# Nanobody swaps against a carrier domain-containing protein

The target is a carrier domain-containing protein from Actinomycetes.

Target sequence, possibly a single domain: MMSAQSPEAIIQAHWCDVLGVEEALPEDGFFELGGHSLLAIELLERIESELGIEIPADVLFVEGTLSAVLNAAGKAMAQ

Starting nanobody, numbered sequentially along the chain: QVQLQESGGGLVQAGGSLRLSCAASGRISDGAVMGWFRQAPGKEREFVAAVFLAVGKTYNADSVKGRFTISRDNAKNTVSLQMNSLKPEDTAVYYCAARDSSGNRGGSAFYWGQGTQVTVSS

All structures and binding outcomes here are computed predictions, not measurements.

## Trial 1: A32→Y and A54→G

Binder A32 grazes target S37, while binder A54 hydrogen-bonds to that serine through its backbone and rests against target L38. Would A32→Y with A54→G hurt how the binder sticks?

Prediction: Yes, it is expected to hurt, so the starting design remains the incumbent. Y32 adds no real contact, and G54 keeps the hydrogen bond but loses target L38. The missing methyl group may matter, though neither swap is tested alone.

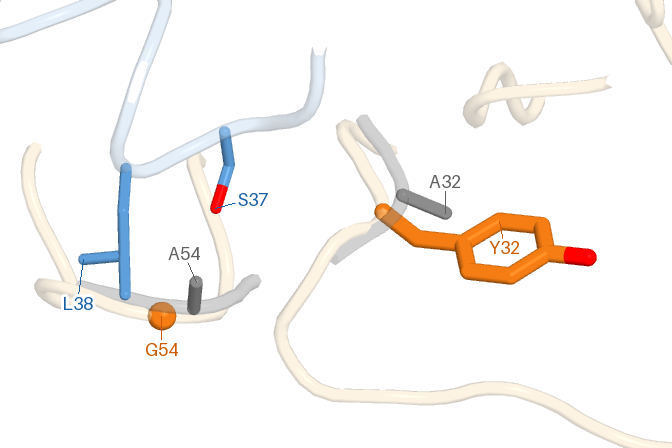
A54→G and A32→Y beside target S37 and L38, with old side chains gray, new ones orange and target residues blue. Here and below, any dashes link polar atoms that lie close in one sampled model; the discussion ignores those that don't recur across predictions.

## Trial 2: M34→F, A50→F and A54→H

Binder M34 brushes target F61, binder A50 sits against that ring, and binder A54 contacts target S37 and L38. Could M34→F, A50→F and A54→H boost binding?

Prediction: No, they likely reduce it. F50 reaches target A57, D58 and F61, but H54 loses the hydrogen bond to target S37, and binder F47, F52 and V55 each lose a contact. The added bulk may push these neighbors out of place.

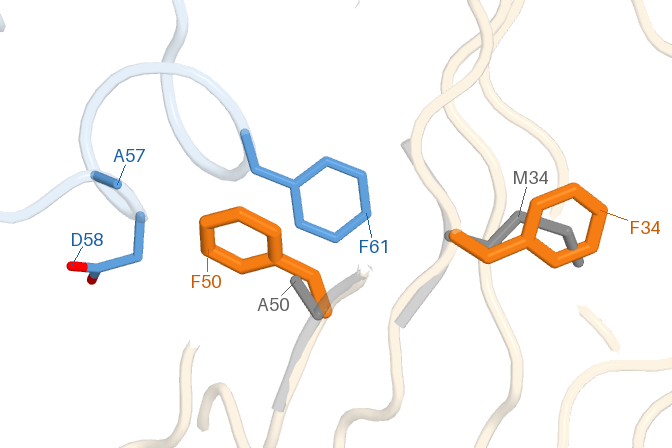
A50→F and M34→F with target A57, D58 and F61.

## Trial 3: V33→Y and Y59→L

Binder V33 nestles against target F31 and F61, and binder Y59 lies on target I41 and A57. Should V33→Y with Y59→L be a priority to make?

Prediction: No, deprioritize it; predicted binding falls sharply. The model finds no reliable placement for the binder. Tyrosine may be too large for the space beside the two target rings, although Y59→L could share the blame.

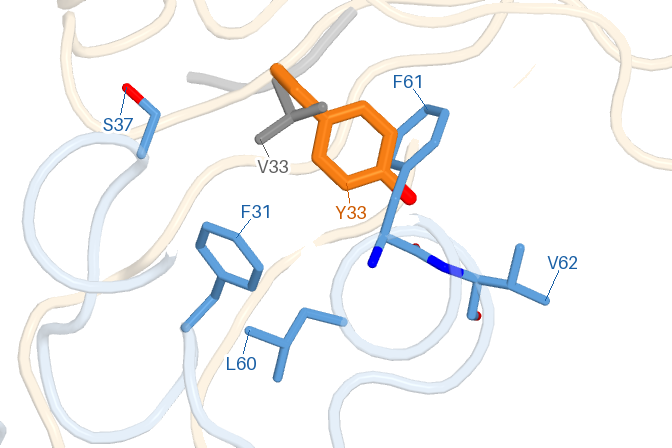
V33→Y laid onto the incumbent's pose, near target F31, S37 and F61.

## Trial 4: Y59→W

Y59→W enlarges the binder ring that meets target I41 and A57. Is binding increased, decreased or unchanged?

Prediction: Likely about unchanged, and the incumbent stays. W59 keeps target A57 and trades target I41 for P56. One nonpolar contact seems to compensate for the other.

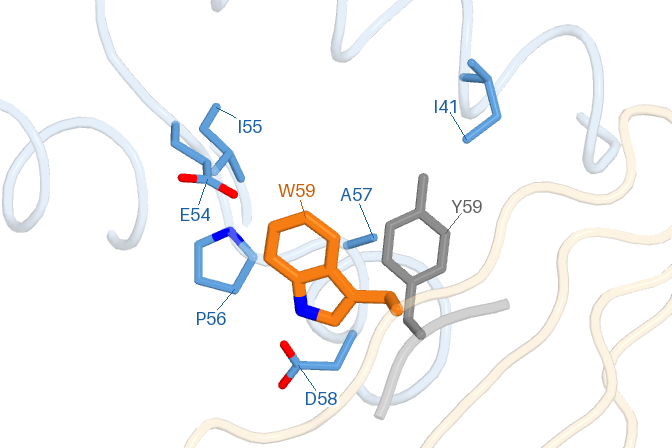
Y59→W with target I41, P56 and A57.

## Trial 5: V33→I, R99→Y and R105→V

Binder V33 and R99 both touch target F31 and F61. R99 also forms a salt bridge with target E32 and hydrogen-bonds to the target backbone from L60 to E63. Binder R105 pairs with target E23 and D28 and touches L33. Is combining V33→I, R99→Y and R105→V harmful or helpful?

Prediction: Very harmful, apparently, leaving no dependable model of the complex. Removing two positive charges that face acidic target residues is a plausible cause, but isoleucine could also crowd binder position 33.

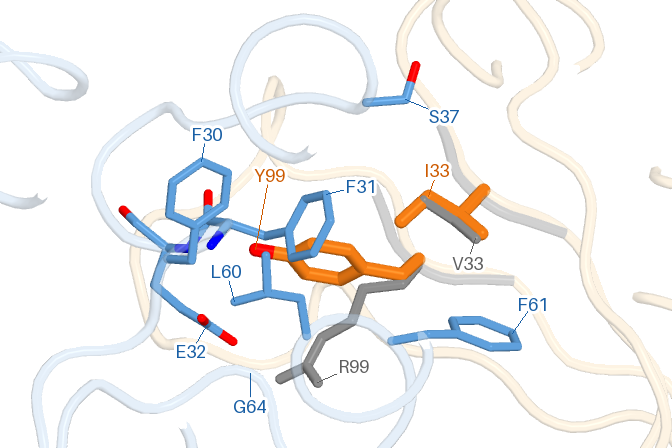
R99→Y and V33→I laid onto the incumbent's pose, near target F31, E32 and F61.

## Trial 6: V33→A

V33→A trims the binder side chain that sits against target F31 and F61. What happens to binding?

Prediction: It likely stays put, so V33 is kept. A33 holds target F61 but not F31, and binder F52 and A54 shed some packing. A smaller residue seems tolerated, though the contacts do not explain why these losses cost so little.

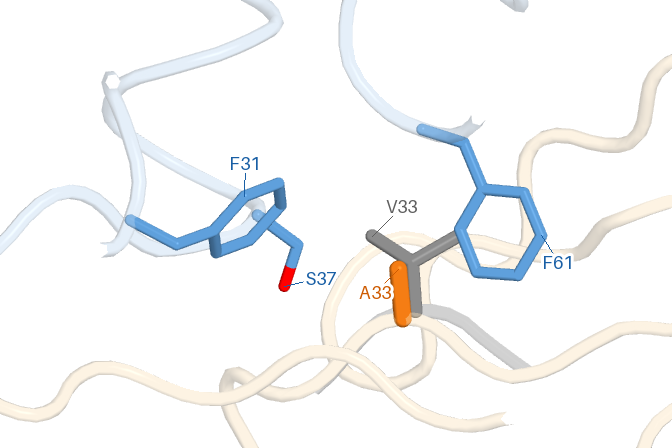
V33→A with target F31, S37 and F61.

## Trial 7: F52→V and L53→S

Binder F52 spans target S37, A40, I41 and A57, while binder L53 only skims target S37. Would F52→V with L53→S hurt binding?

Prediction: Yes, it is predicted to hurt badly, and the binder's placement becomes uncertain. Valine probably cannot bridge two helical stretches of the target as the phenyl ring does, though L53→S may contribute.

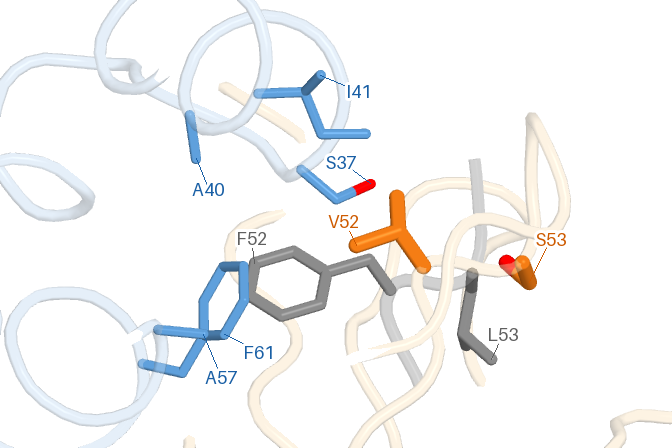
F52→V and L53→S with target S37, A40, I41 and A57.

## Trial 8: G31→L

Binder G31 uses its backbone to hydrogen-bond with target S37. Could G31→L strengthen binding?

Prediction: No, it likely weakens it. No trustworthy bound arrangement emerges, so contacts cannot supply the reason. A bulky, nonpolar side chain may be a poor match for this close polar approach.

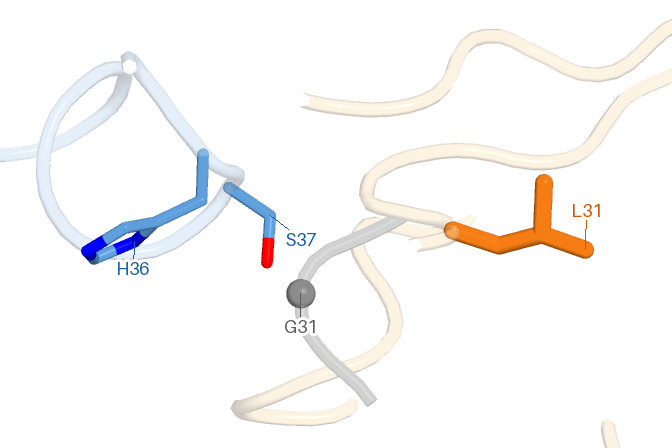
G31→L laid onto the incumbent's pose, near target H36 and S37.

## Trial 9: S108→P and F110→W

Binder S108 touches and hydrogen-bonds to target E32, and binder F110 leans on target F61. Does S108→P with F110→W deserve priority?

Prediction: No; computed binding falls, and the model cannot settle on a complex. Proline cannot donate a hydrogen bond and tryptophan needs more room, so either swap could be responsible.

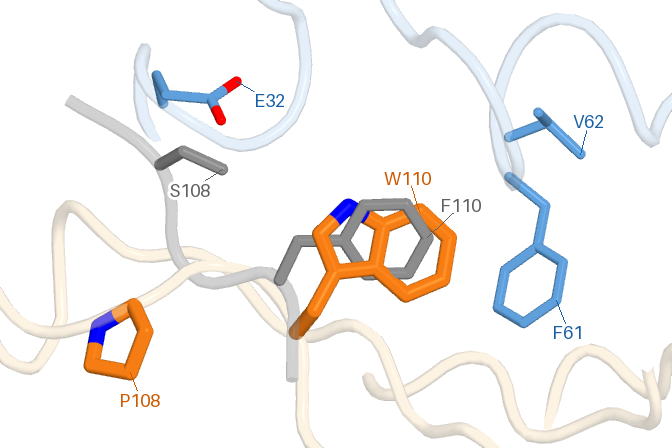
F110→W and S108→P with target E32, F61 and V62.

## Trial 10: G35→D, A54→G and N104→D

Binder G35 just reaches target F61, binder A54 meets target S37 and L38, and binder N104 shares a backbone hydrogen bond with target E32. Do G35→D, A54→G and N104→D leave binding increased, decreased or unchanged?

Prediction: Greatly decreased in the model, with no credible docking. The new negative charges may sit badly beside the target's nonpolar F61 and acidic E32, but the three effects cannot be separated.

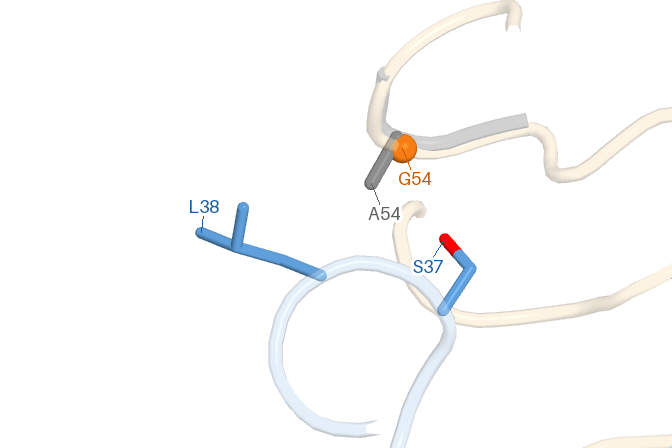
A54→G laid onto the incumbent's pose, near target S37 and L38.

## Trial 11: M34→L and F52→I

Binder M34 makes marginal contact with target F61, whereas binder F52 covers target S37, A40, I41 and A57. Is M34→L with F52→I harmful or helpful?

Prediction: Strongly harmful, it appears, and the binding geometry is unresolved. As in trial 7, a branched aliphatic residue replaces the ring. This suggests that shape matters as well as hydrophobicity, although both trials carry a second swap.

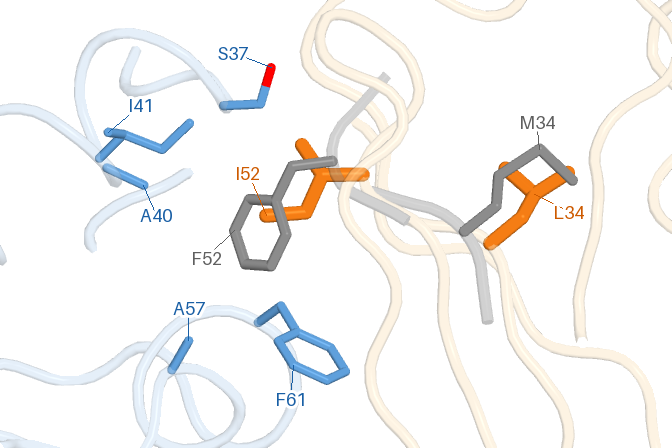
F52→I and M34→L with target A40, I41, A57 and F61.

## Trial 12: S101→P

Binder S101, in CDR3, hydrogen-bonds to the backbone of target F31 and G35. What happens to binding in the S101→P variant?

Prediction: It likely goes up, and this variant becomes the incumbent. P101 gives up those bonds to rest on target H36, and binder D30 gains a backbone hydrogen bond to target S37. Binder R99 loses its bond to target E63, and binder R105 its salt bridge to target D28. The proline ring may repay these losses by adding packing and stiffening the loop.

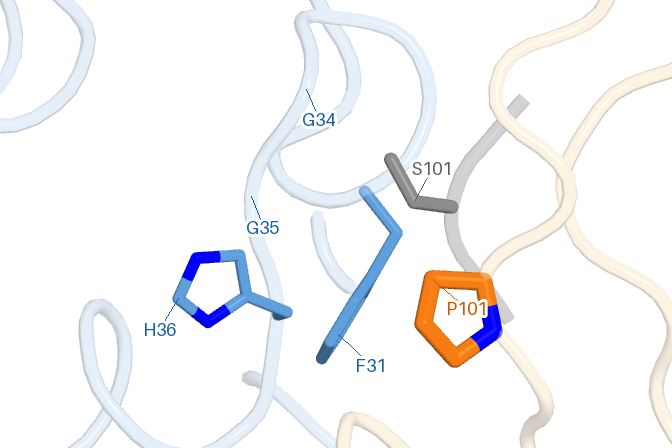
S101→P with target F31, G35 and H36.

## Trial 13: Y59→W

In the incumbent carrying P101, binder Y59 lies against target A57 alone. Would Y59→W hurt binding in this setting?

Prediction: Yes, it is predicted to hurt a great deal, so Y59 stays. W59 touches target I41, L44 and A57, and binder K57 gains a salt bridge with target E45, so the contacts do not explain the drop. The same swap is neutral in trial 4, which suggests that its effect depends on the rest of the binder.

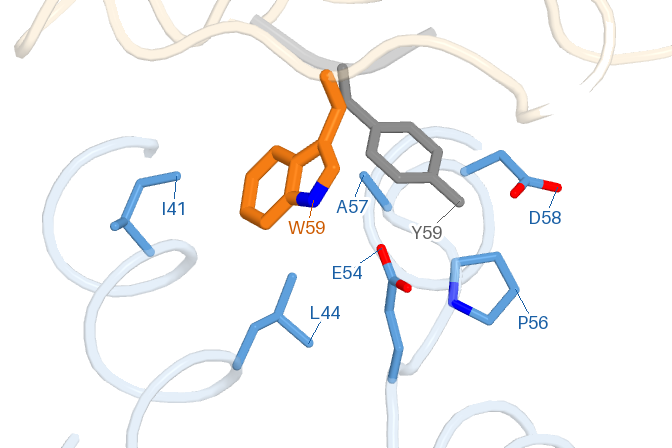
Y59→W with target I41, L44 and A57.

## Trial 14: G31→D, V55→L and A109→S

Binder G31 hydrogen-bonds to target S37, binder V55 touches target L38, and binder A109 has no lasting target contact. Could G31→D, V55→L and A109→S boost affinity?

Prediction: Yes, they likely do, and all three join the incumbent. D31 keeps the backbone bonds and adds contact with target H36, while L55 reaches both target L38 and I41. Binder Y59 picks up target L44, though binder S108 loses a backbone bond to target E32. Aspartate may suit the neighboring histidine better than the leucine of trial 8, and L55 may cover more nonpolar surface, but no single swap can take the credit.

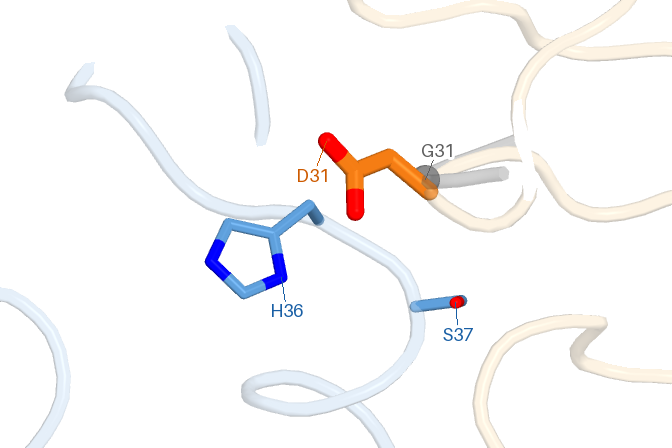
G31→D with target H36 and S37.

## Trial 15: S102→Y

In this incumbent, binder S102 makes no persistent contact with the target. Is S102→Y worth prioritizing?

Prediction: There is no particular reason to; modelled binding is about the same, and S102 stays. Y102 finds no steady partner either, so its ring probably adds nothing to the interface.

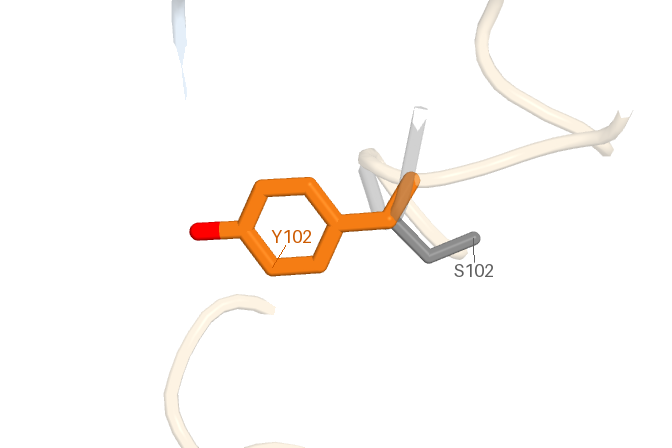
S102→Y, with no target residue near enough to draw.

## Trial 16: K57→A, G106→R and S109→A

Binder K57 lies along target I41, binder G106 grazes target E32, and binder S109 has no regular target partner. With K57→A, G106→R and S109→A, is binding increased, decreased or unchanged?

Prediction: Likely much decreased. The three positions contact the target much as before, while binder D31 loses one backbone bond to target S37. That hardly accounts for so large a fall. Removing the lysine's positive charge near target E45 may contribute.

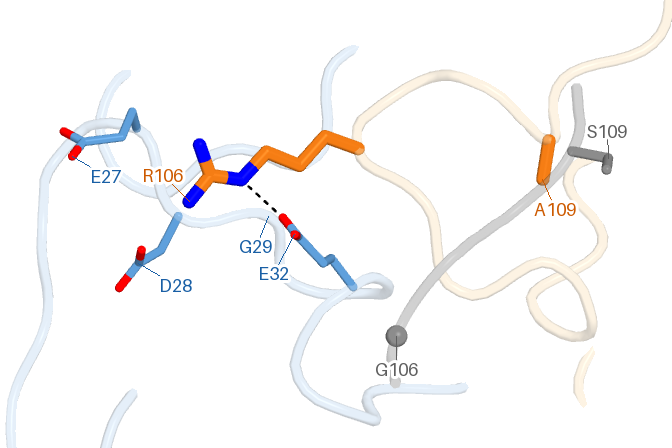
G106→R and S109→A near target D28 and E32, with the incumbent laid onto the variant's pose.

## Trial 17: A50→L and F110→H

Binder A50 touches target F61, and binder F110 rests on target F61 and V62. Is A50→L with F110→H harmful or helpful?

Prediction: Helpful, apparently, and both swaps are carried forward. L50 reaches target A57, D58 and F61. H110 stays against target F61 and hydrogen-bonds to the backbone of F61 and V62. Binder A97 now touches target F61, and binder K57 and R99 regain salt bridges with target E45 and E32, respectively. Binder D31 and R99 each lose a hydrogen bond.

Histidine offers a ring that can also bond to backbone, and leucine may fill the space with less crowding than the phenylalanine of trial 2. Either or both could supply the gain.

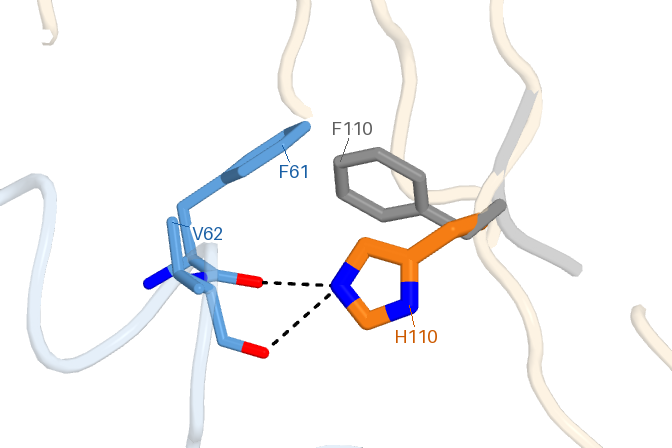
F110→H with target F61 and V62.

## Trial 18: V33→W

Binder V33 now fits against target F31, S37 and F61. What happens to binding with V33→W?

Prediction: It likely goes down steeply, and the incumbent stands. The binder can no longer be placed with confidence. Alanine is tolerated here, while every variant with a residue larger than valine fares far worse, so the space is probably tight.

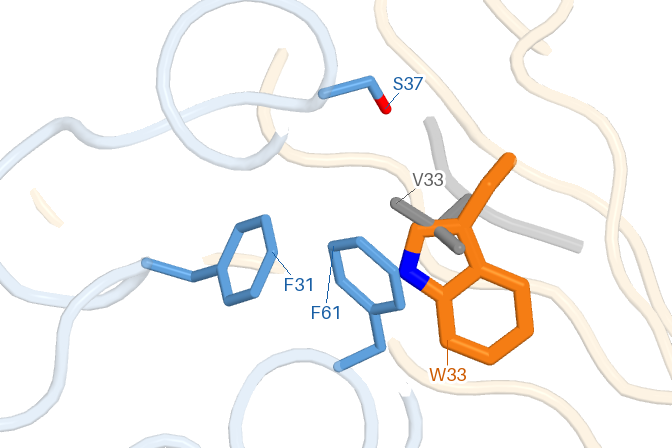
V33→W with target F31, S37 and F61.

## The resulting design

The best design comes from trial 17 and carries G31→D, A50→L, V55→L, S101→P, A109→S and F110→H. It is predicted to bind far better than the start, with a confidently modelled interface.

Final sequence: QVQLQESGGGLVQAGGSLRLSCAASGRISDDAVMGWFRQAPGKEREFVALVFLALGKTYNADSVKGRFTISRDNAKNTVSLQMNSLKPEDTAVYYCAARDPSGNRGGSSHYWGQGTQVTVSS

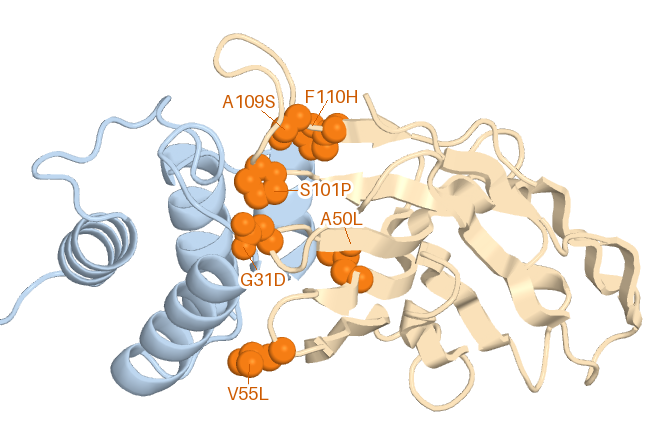
The whole final complex, with the target pale blue, the binder pale orange and side chains that differ from the start as orange spheres.

## What this target wants from a binder

The predictions favor surrounding target F61 with binder V33, F37, L50, A97, R99, H110 and W112. Within this group they favor a small side chain at 33, a medium aliphatic one at 50, a hydrogen-bonding ring at 110, and an arginine at 99 that also pairs with target E32.

Along the target helix from S37 to E45, they favor aromatic binder F52 and Y59, nonpolar A54 and L55, and positively charged K57. Binder D31 and P101 meet target H36, while the backbones of binder residues 31, 53 and 54 hydrogen-bond to target S37. Of the retained swaps, only S101→P is tested alone.

The predictions argue against bulk at binder position 33, leucine at 31 and tryptophan at 59. Less directly, the combined swaps warn against replacing the F52 ring with valine or isoleucine, removing positive charges that face target acids, and adding negative charge beside target F61 or E32.